# Tuning a nanobody against an LprI-like domain

The target is a lysozyme inhibitor LprI-like N-terminal domain-containing protein from Bacteroidota, possibly just one domain of it: MAQRMKIDNTIVGMNKAIQEMSSAYDQLLNKYYNRLLKLLKPQDKATLVTTQKDWLQFRDTESKLIRTLSKDEYSGGGTIKSNIITSSYADLVVKRCIDIFNYYNNIVQSSK

The starting binder is a 112-residue nanobody: EVQLVESGGGLVQAGGSLRLSCVASGITLSIAFMAWYRQPPGNERDWVATILLSITKYADSVKGRFTVSRDNAKNTLYLQMNSLEPEDTATYYCWDVQTEIWGQGTLVTVSS

Predicted starting complex, target first:
């Protein structure tokens, strides 16, 4: 019982930490998205707006797919399914955040 | 309060190696979005590398020669610099992307 309670608390604690991280990086993503948008000429802003809208849709549909594939009929009923779903969502946000930051940074570096 | 302290700089011969450290307090480096920058004498700060979780990105001028890593237990960020060239001479800074806090820097001098 102590071992099982320890495992259950670890899963809940990991999920909370991952969700807090993904929220922080969603905010940072939006910060650098807006900075990048300001650097673009008016005729080019629409391209960034469109790709970010498409990414938001991809994020949501990919998260739905991961939830679907986590069902017992496909995954065999693992004990950490909620961590995989939460972690996969955070990974999408983190990867987008670093990409948007790097697009911004590349413009700033090249305008020197 | 966030503080970043760089160390490990010094004089090194061309072709040599050096490892820089950035000790952090007030943030948890394991989840932080961190960067290395460098400022060559008489020039502006240039981006060197970025790390967020397991994702790393490098400037083309250092790719294949420099590696970013972390020791989460020591809350320390590293920059391993191999095959050093005189143009790598600079003051090196770590930077927290979220808080925009800079370290004080550590000087690297690469002699021919």

The site is mostly helical. Target M21, Y25, L28, V94, C97, I98 and F101 form a hydrophobic patch, met by the binder's CDR loops and bordered by target K31, R35 and D99. The binder's framework reaches target N105, Q109 and K112.

Numbering is sequential along each chain, not an antibody scheme, and every change is to the binder. All structures and binding effects here are predictions, not experimental findings.

## Trial 1: F33L and L52V

Binder F33 in CDR1 lies against target L28, C97, I98 and F101, while L52 in CDR2 meets target Y25, V94 and I98. With both shortened, the predicted verdict is unfavorable. The model cannot place the variant reliably, though smaller side chains may underfill the patch.

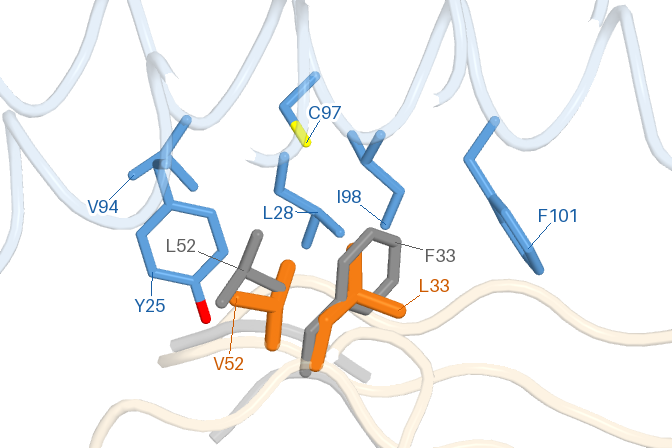
F33L and L52V near target Y25, I98 and F101, with old side chains gray, new ones orange and target residues blue. The close-ups each come from a single predicted structure, whose polar contacts are dashed; the discussion ignores those that don't recur across predictions.

## Trial 2: I31V and L52D

Binder I31 touches target M21 and hydrogen-bonds through its backbone to target Y25; L52 sits on the hydrophobic patch. The variant is predicted to be much looser than the best design so far. No dependable pose emerges, but burying aspartate against target V94 and I98 would probably be costly.

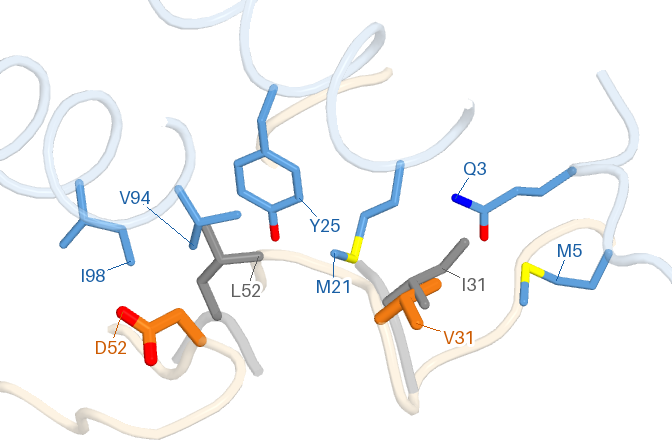
I31V and L52D near target M21, Y25, V94 and I98.

## Trial 3: F33W and L52P

Binder F33 and L52 both touch target I98. Swapped into the best design so far, tryptophan and proline sharply impair predicted binding. The placement is uncertain; tryptophan could crowd the interface, and proline could distort CDR2.

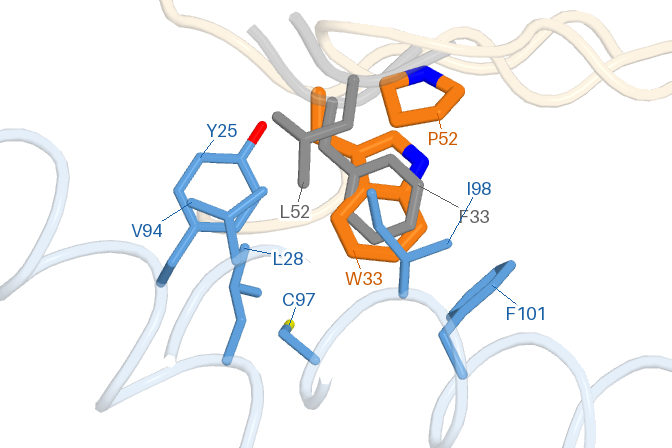
F33W and L52P near target Y25, L28, I98 and F101.

## Trial 4: I31D and E100R

Binder I31 contacts target M21 and Y25, and E100 in CDR3 forms salt bridges with target K31 and R35. The pair is computed to be strongly detrimental, and leaves no trustworthy pose. Arginine would face two positive charges and aspartate a nonpolar neighbor, so either could be responsible.

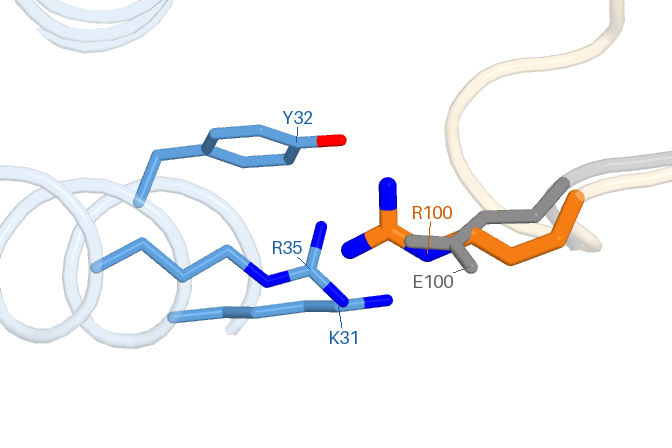
E100R, laid onto the earlier design's pose, near target K31, Y32 and R35.

## Trial 5: A32S and F33L

Binder A32 only grazes target Y25, while F33 spans target L28, C97, I98 and F101. For this pair, the predicted verdict is unfavorable, again without a settled pose. F33L is shared with trial 1, which casts suspicion on leucine without isolating it.

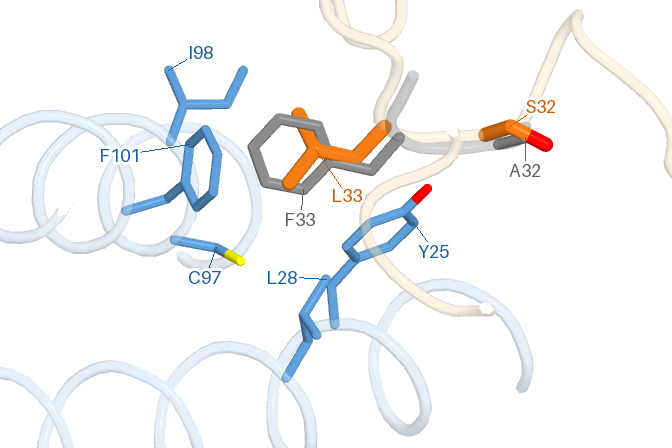
A32S and F33L near target Y25, L28, I98 and F101.

## Trial 6: I31F and F33I

These changes exchange the side chains of binder I31, beside target M21, and F33, beside target I98 and F101. The variant is expected to bind far more loosely, and cannot be positioned with confidence. Overall hydrophobicity is unchanged, so the location of each shape probably matters.

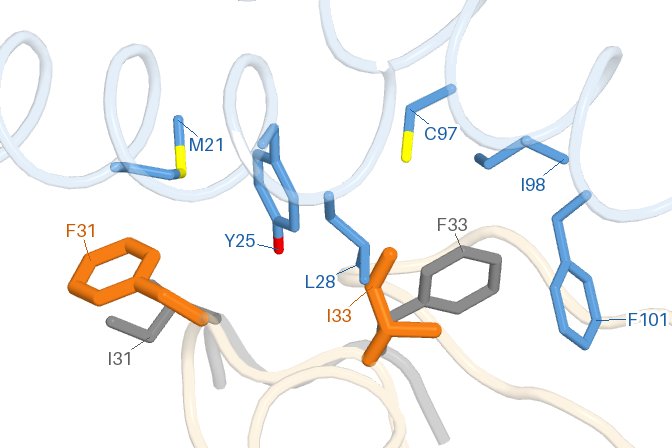
I31F and F33I near target M21, Y25, I98 and F101.

## Trial 7: I55Y and K57R

In CDR2, binder I55 and K57 both touch target I98, and K57 forms a salt bridge with target D99. Introduced together, the changes greatly boost predicted binding, and both are carried forward.

Y55 hydrogen-bonds to target D91 and lies along target V94, K95 and I98. R57 keeps the salt bridge and adds target N102, despite approaching the like charge of target K95. Nearby, binder F33 loses target L28, which binder Q98 picks up. Tyrosine plausibly suits this border because its ring covers nonpolar surface while its hydroxyl reaches an acid, though neither change is tested alone.

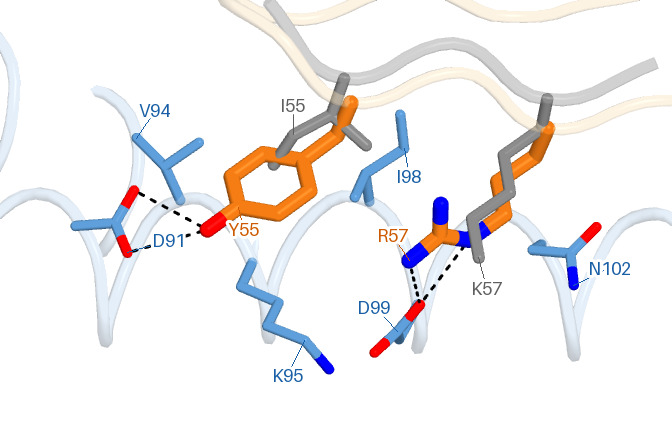
I55Y and K57R near target D91, V94, K95, I98, D99 and N102.

## Trial 8: F33A and R57E

Binder F33 now rests against target Y25, C97, I98 and F101, and R57 pairs with target D99. The computed effect is strongly detrimental. A33 only brushes target Y25 and L28, E57 finds no lasting partner, and framework hydrogen bonds to target N105 and Q109 disappear. An emptied center and an acid near target D99 probably both contribute.

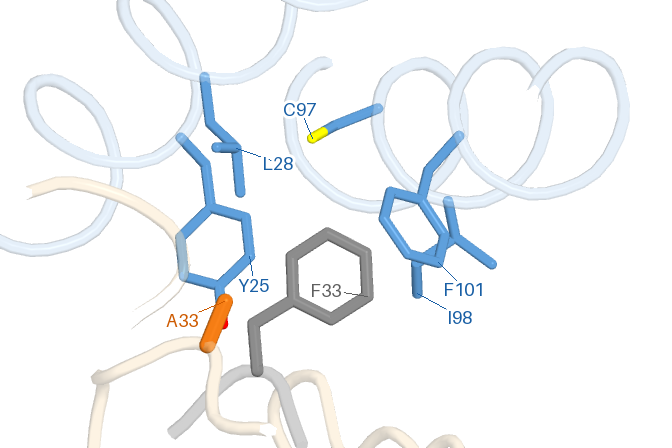
F33A near target Y25, L28, C97, I98 and F101.

## Trial 9: Y55D and R57I

Binder Y55 hydrogen-bonds to target D91, and R57 bridges to target D99. Here the predicted verdict is very unfavorable. The binder adopts a different pose, with D55 bridging to target K31 and R35, and I57 against target A24, Y25 and L28. These sensible-looking contacts apparently cannot make up for abandoning the earlier arrangement.

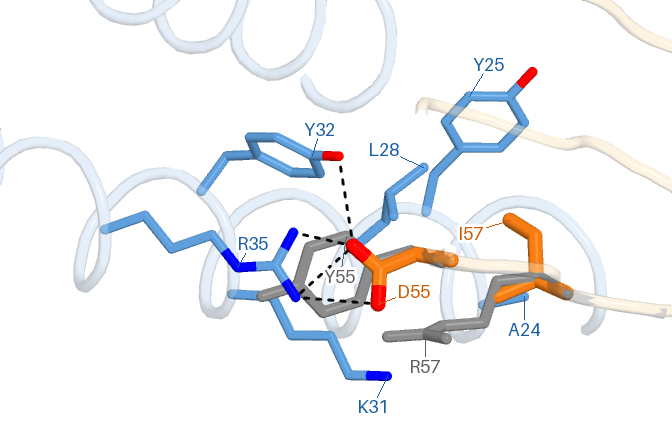
Y55D and R57I, with the old binder laid onto the new pose, near target Y25, L28, K31 and R35.

## Trial 10: F33L and L53F

Binder F33 reaches target C97 and F101, among others, and L53 in CDR2 touches target M21 and V94. The variant is predicted to be far looser than the best design so far. L33 keeps target Y25 and I98 and gains L28, but loses C97 and F101; F53 finds no new partners. Leucine may lack the reach needed, although F53 could share the blame.

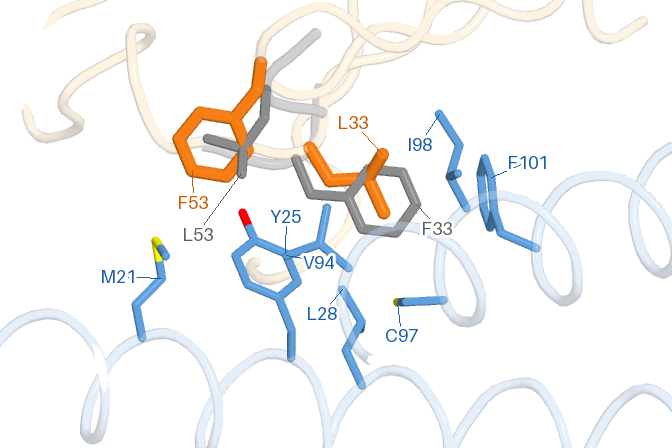
F33L and L53F near target M21, Y25, V94, C97 and F101.

## Trial 11: L52F and Y55V

Binder L52 contacts target Y25 and V94, and Y55 stretches across target D91, V94, K95 and I98. Swapped in, the pair severely weakens predicted binding. F52 adds target C97 and I98, but V55 retains only target I98, and binder F33 loses its hold on target Y25. Removing tyrosine's contacts probably costs much, and the new ring may also crowd F33.

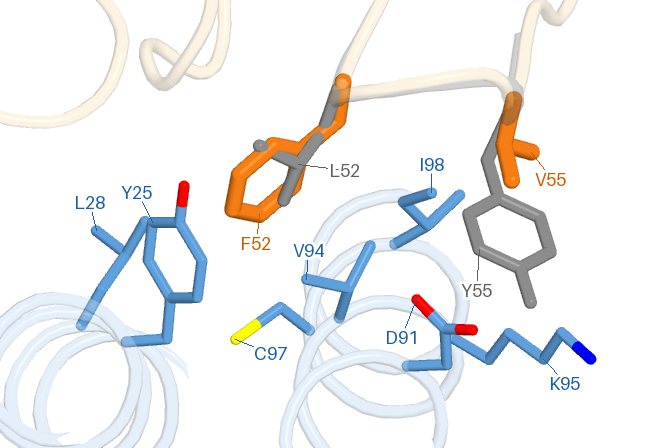
L52F and Y55V near target Y25, D91, V94, K95 and I98.

## Trial 12: F33W and L53I

Binder F33 occupies the center of the patch, and L53 meets target M21 and V94. The changes are computed to be highly detrimental, with no reliable pose. As in trial 3, tryptophan may be too bulky, but again it has a companion change.

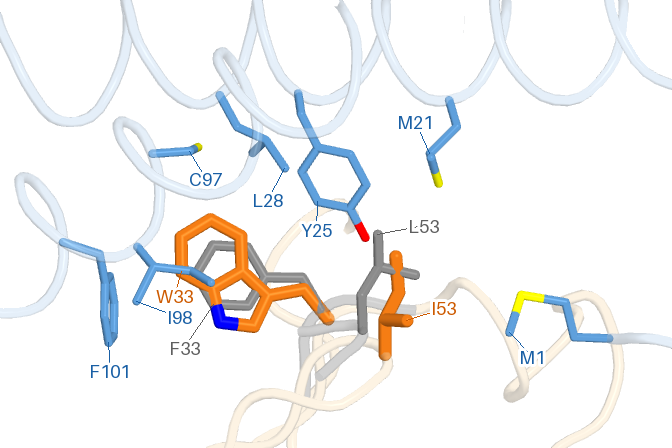
F33W and L53I near target M21, Y25, I98 and F101.

## Trial 13: F33M and M34I

Binder F33 touches target Y25, C97, I98 and F101, while its neighbor M34 has no steady contact. The predicted verdict is favorable, and both changes are kept.

M33 preserves all those partners and the backbone hydrogen bond to target Y25; I34 stays out of the interface. The contacts do not explain the gain. Flexible methionine may fit more comfortably, or isoleucine may support the loop from within.

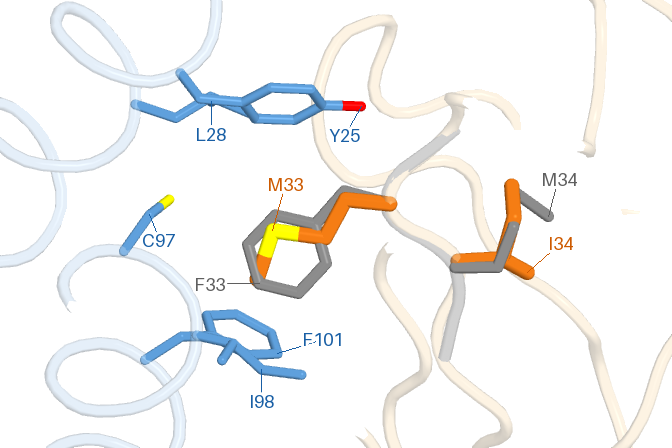
F33M and M34I near target Y25, C97, I98 and F101.

## Trial 14: L52W and R57V

Binder L52 meets target Y25 and V94, and R57 reaches target I98, D99 and N102. This variant is expected to be much looser, and its placement is unresolved. Valine cannot form the salt bridge, and tryptophan may overfill its space.

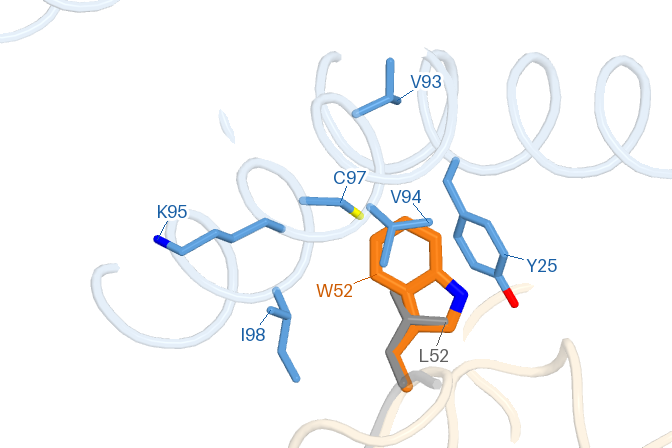
L52W, laid onto the earlier design's pose, near target Y25, V94, C97 and I98.

## Trial 15: A32S and T50R

Binder A32 skims target Y25, and T50 in CDR2 sits against target I98 and F101. Put into the best design so far, the changes greatly impair predicted binding. S32 has no lasting contact, while R50 keeps target F101 and hydrogen-bonds to target N102. The pose shifts, and binder M33 loses target Y25 and C97, suggesting that the long arginine displaces the central contacts.

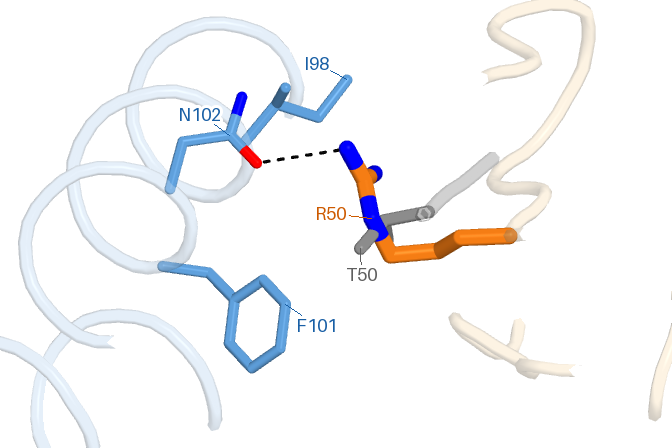
T50R near target I98, F101 and N102.

## Trial 16: L52V and Q98Y

Binder L52 contacts target Y25 and V94, while Q98 in CDR3 only brushes target A24 and L28. The computed effect is inconsequential, and neither change is kept.

V52 holds its partners and adds target I98. Y98 covers target A24 and L28 and hydrogen-bonds to target Q27, but binder L53 loses target M21. Gains and losses may cancel. Valine looks tolerable here, which points further toward F33L in trial 1.

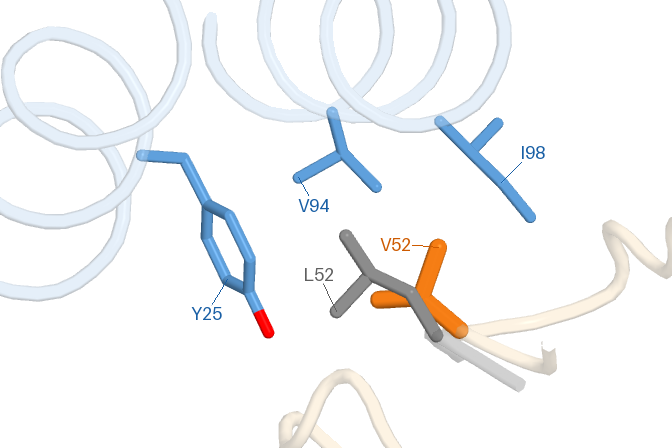
L52V near target Y25, V94 and I98.

## Trial 17: W95L and Q98M

In CDR3, binder W95 touches target F101, and Q98 lies at the fringe of target A24 and L28. The predicted verdict is favorable, and both changes are kept.

L95 makes no steady contact, whereas M98 settles against target A24, Y25 and L28. Methionine probably suits that nonpolar surface better than glutamine, though removing tryptophan's bulk could also help.

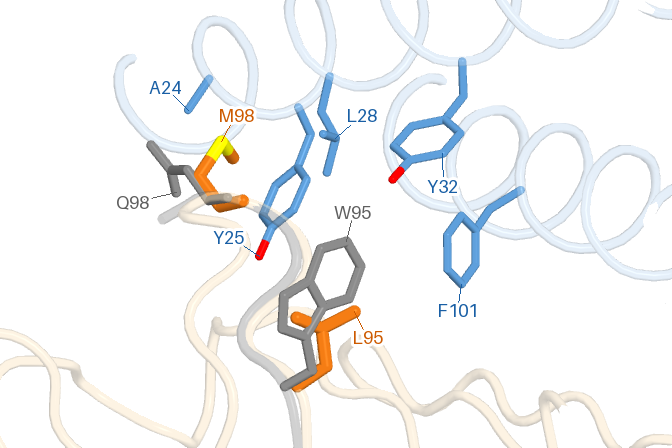
W95L and Q98M near target A24, Y25, L28 and F101.

## The resulting design

The best design overall carries F33M, M34I, I55Y, K57R, W95L and Q98M: EVQLVESGGGLVQAGGSLRLSCVASGITLSIAMIAWYRQPPGNERDWVATILLSYTRYADSVKGRFTVSRDNAKNTLYLQMNSLEPEDTATYYCLDVMTEIWGQGTLVTVSS

Its interface is modelled with confidence, and it is predicted to bind far better than the start.

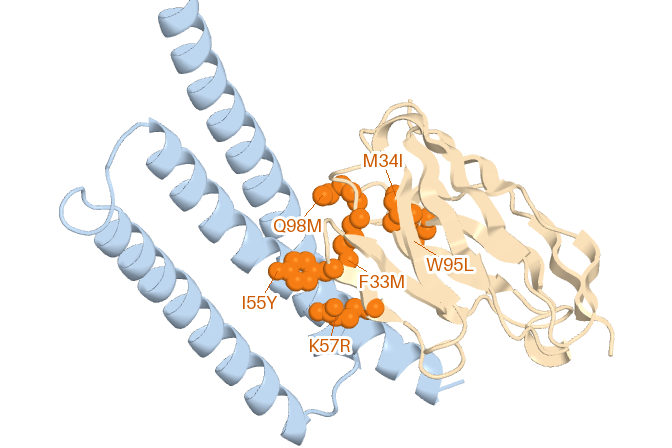
The final complex, target pale blue and binder pale orange, with changed side chains as orange spheres.

## What this target wants

The predictions favor closely fitted hydrophobic side chains over the central patch. Binder position 33 does best with methionine, paired with I34, or otherwise phenylalanine, reaching target Y25, C97, I98 and F101. Around it, they favor I31, a compact T50, leucine or perhaps valine at 52, L53, V97, and M98 paired with L95.

At the border, they favor binder Y55 toward target D91, R57 toward target D99, and E100 toward target K31 and R35. Binder Y37, R45, D46 and W47, never varied, hold target N105, Q109 and K112.

They disfavor tryptophan at binder 33 or 52, small or branched residues at 33, charges in the hydrophobic patch, shortening Y55, and reversing the charges at 57 or 100. Since every trial changes two residues, these single-position preferences remain inferences.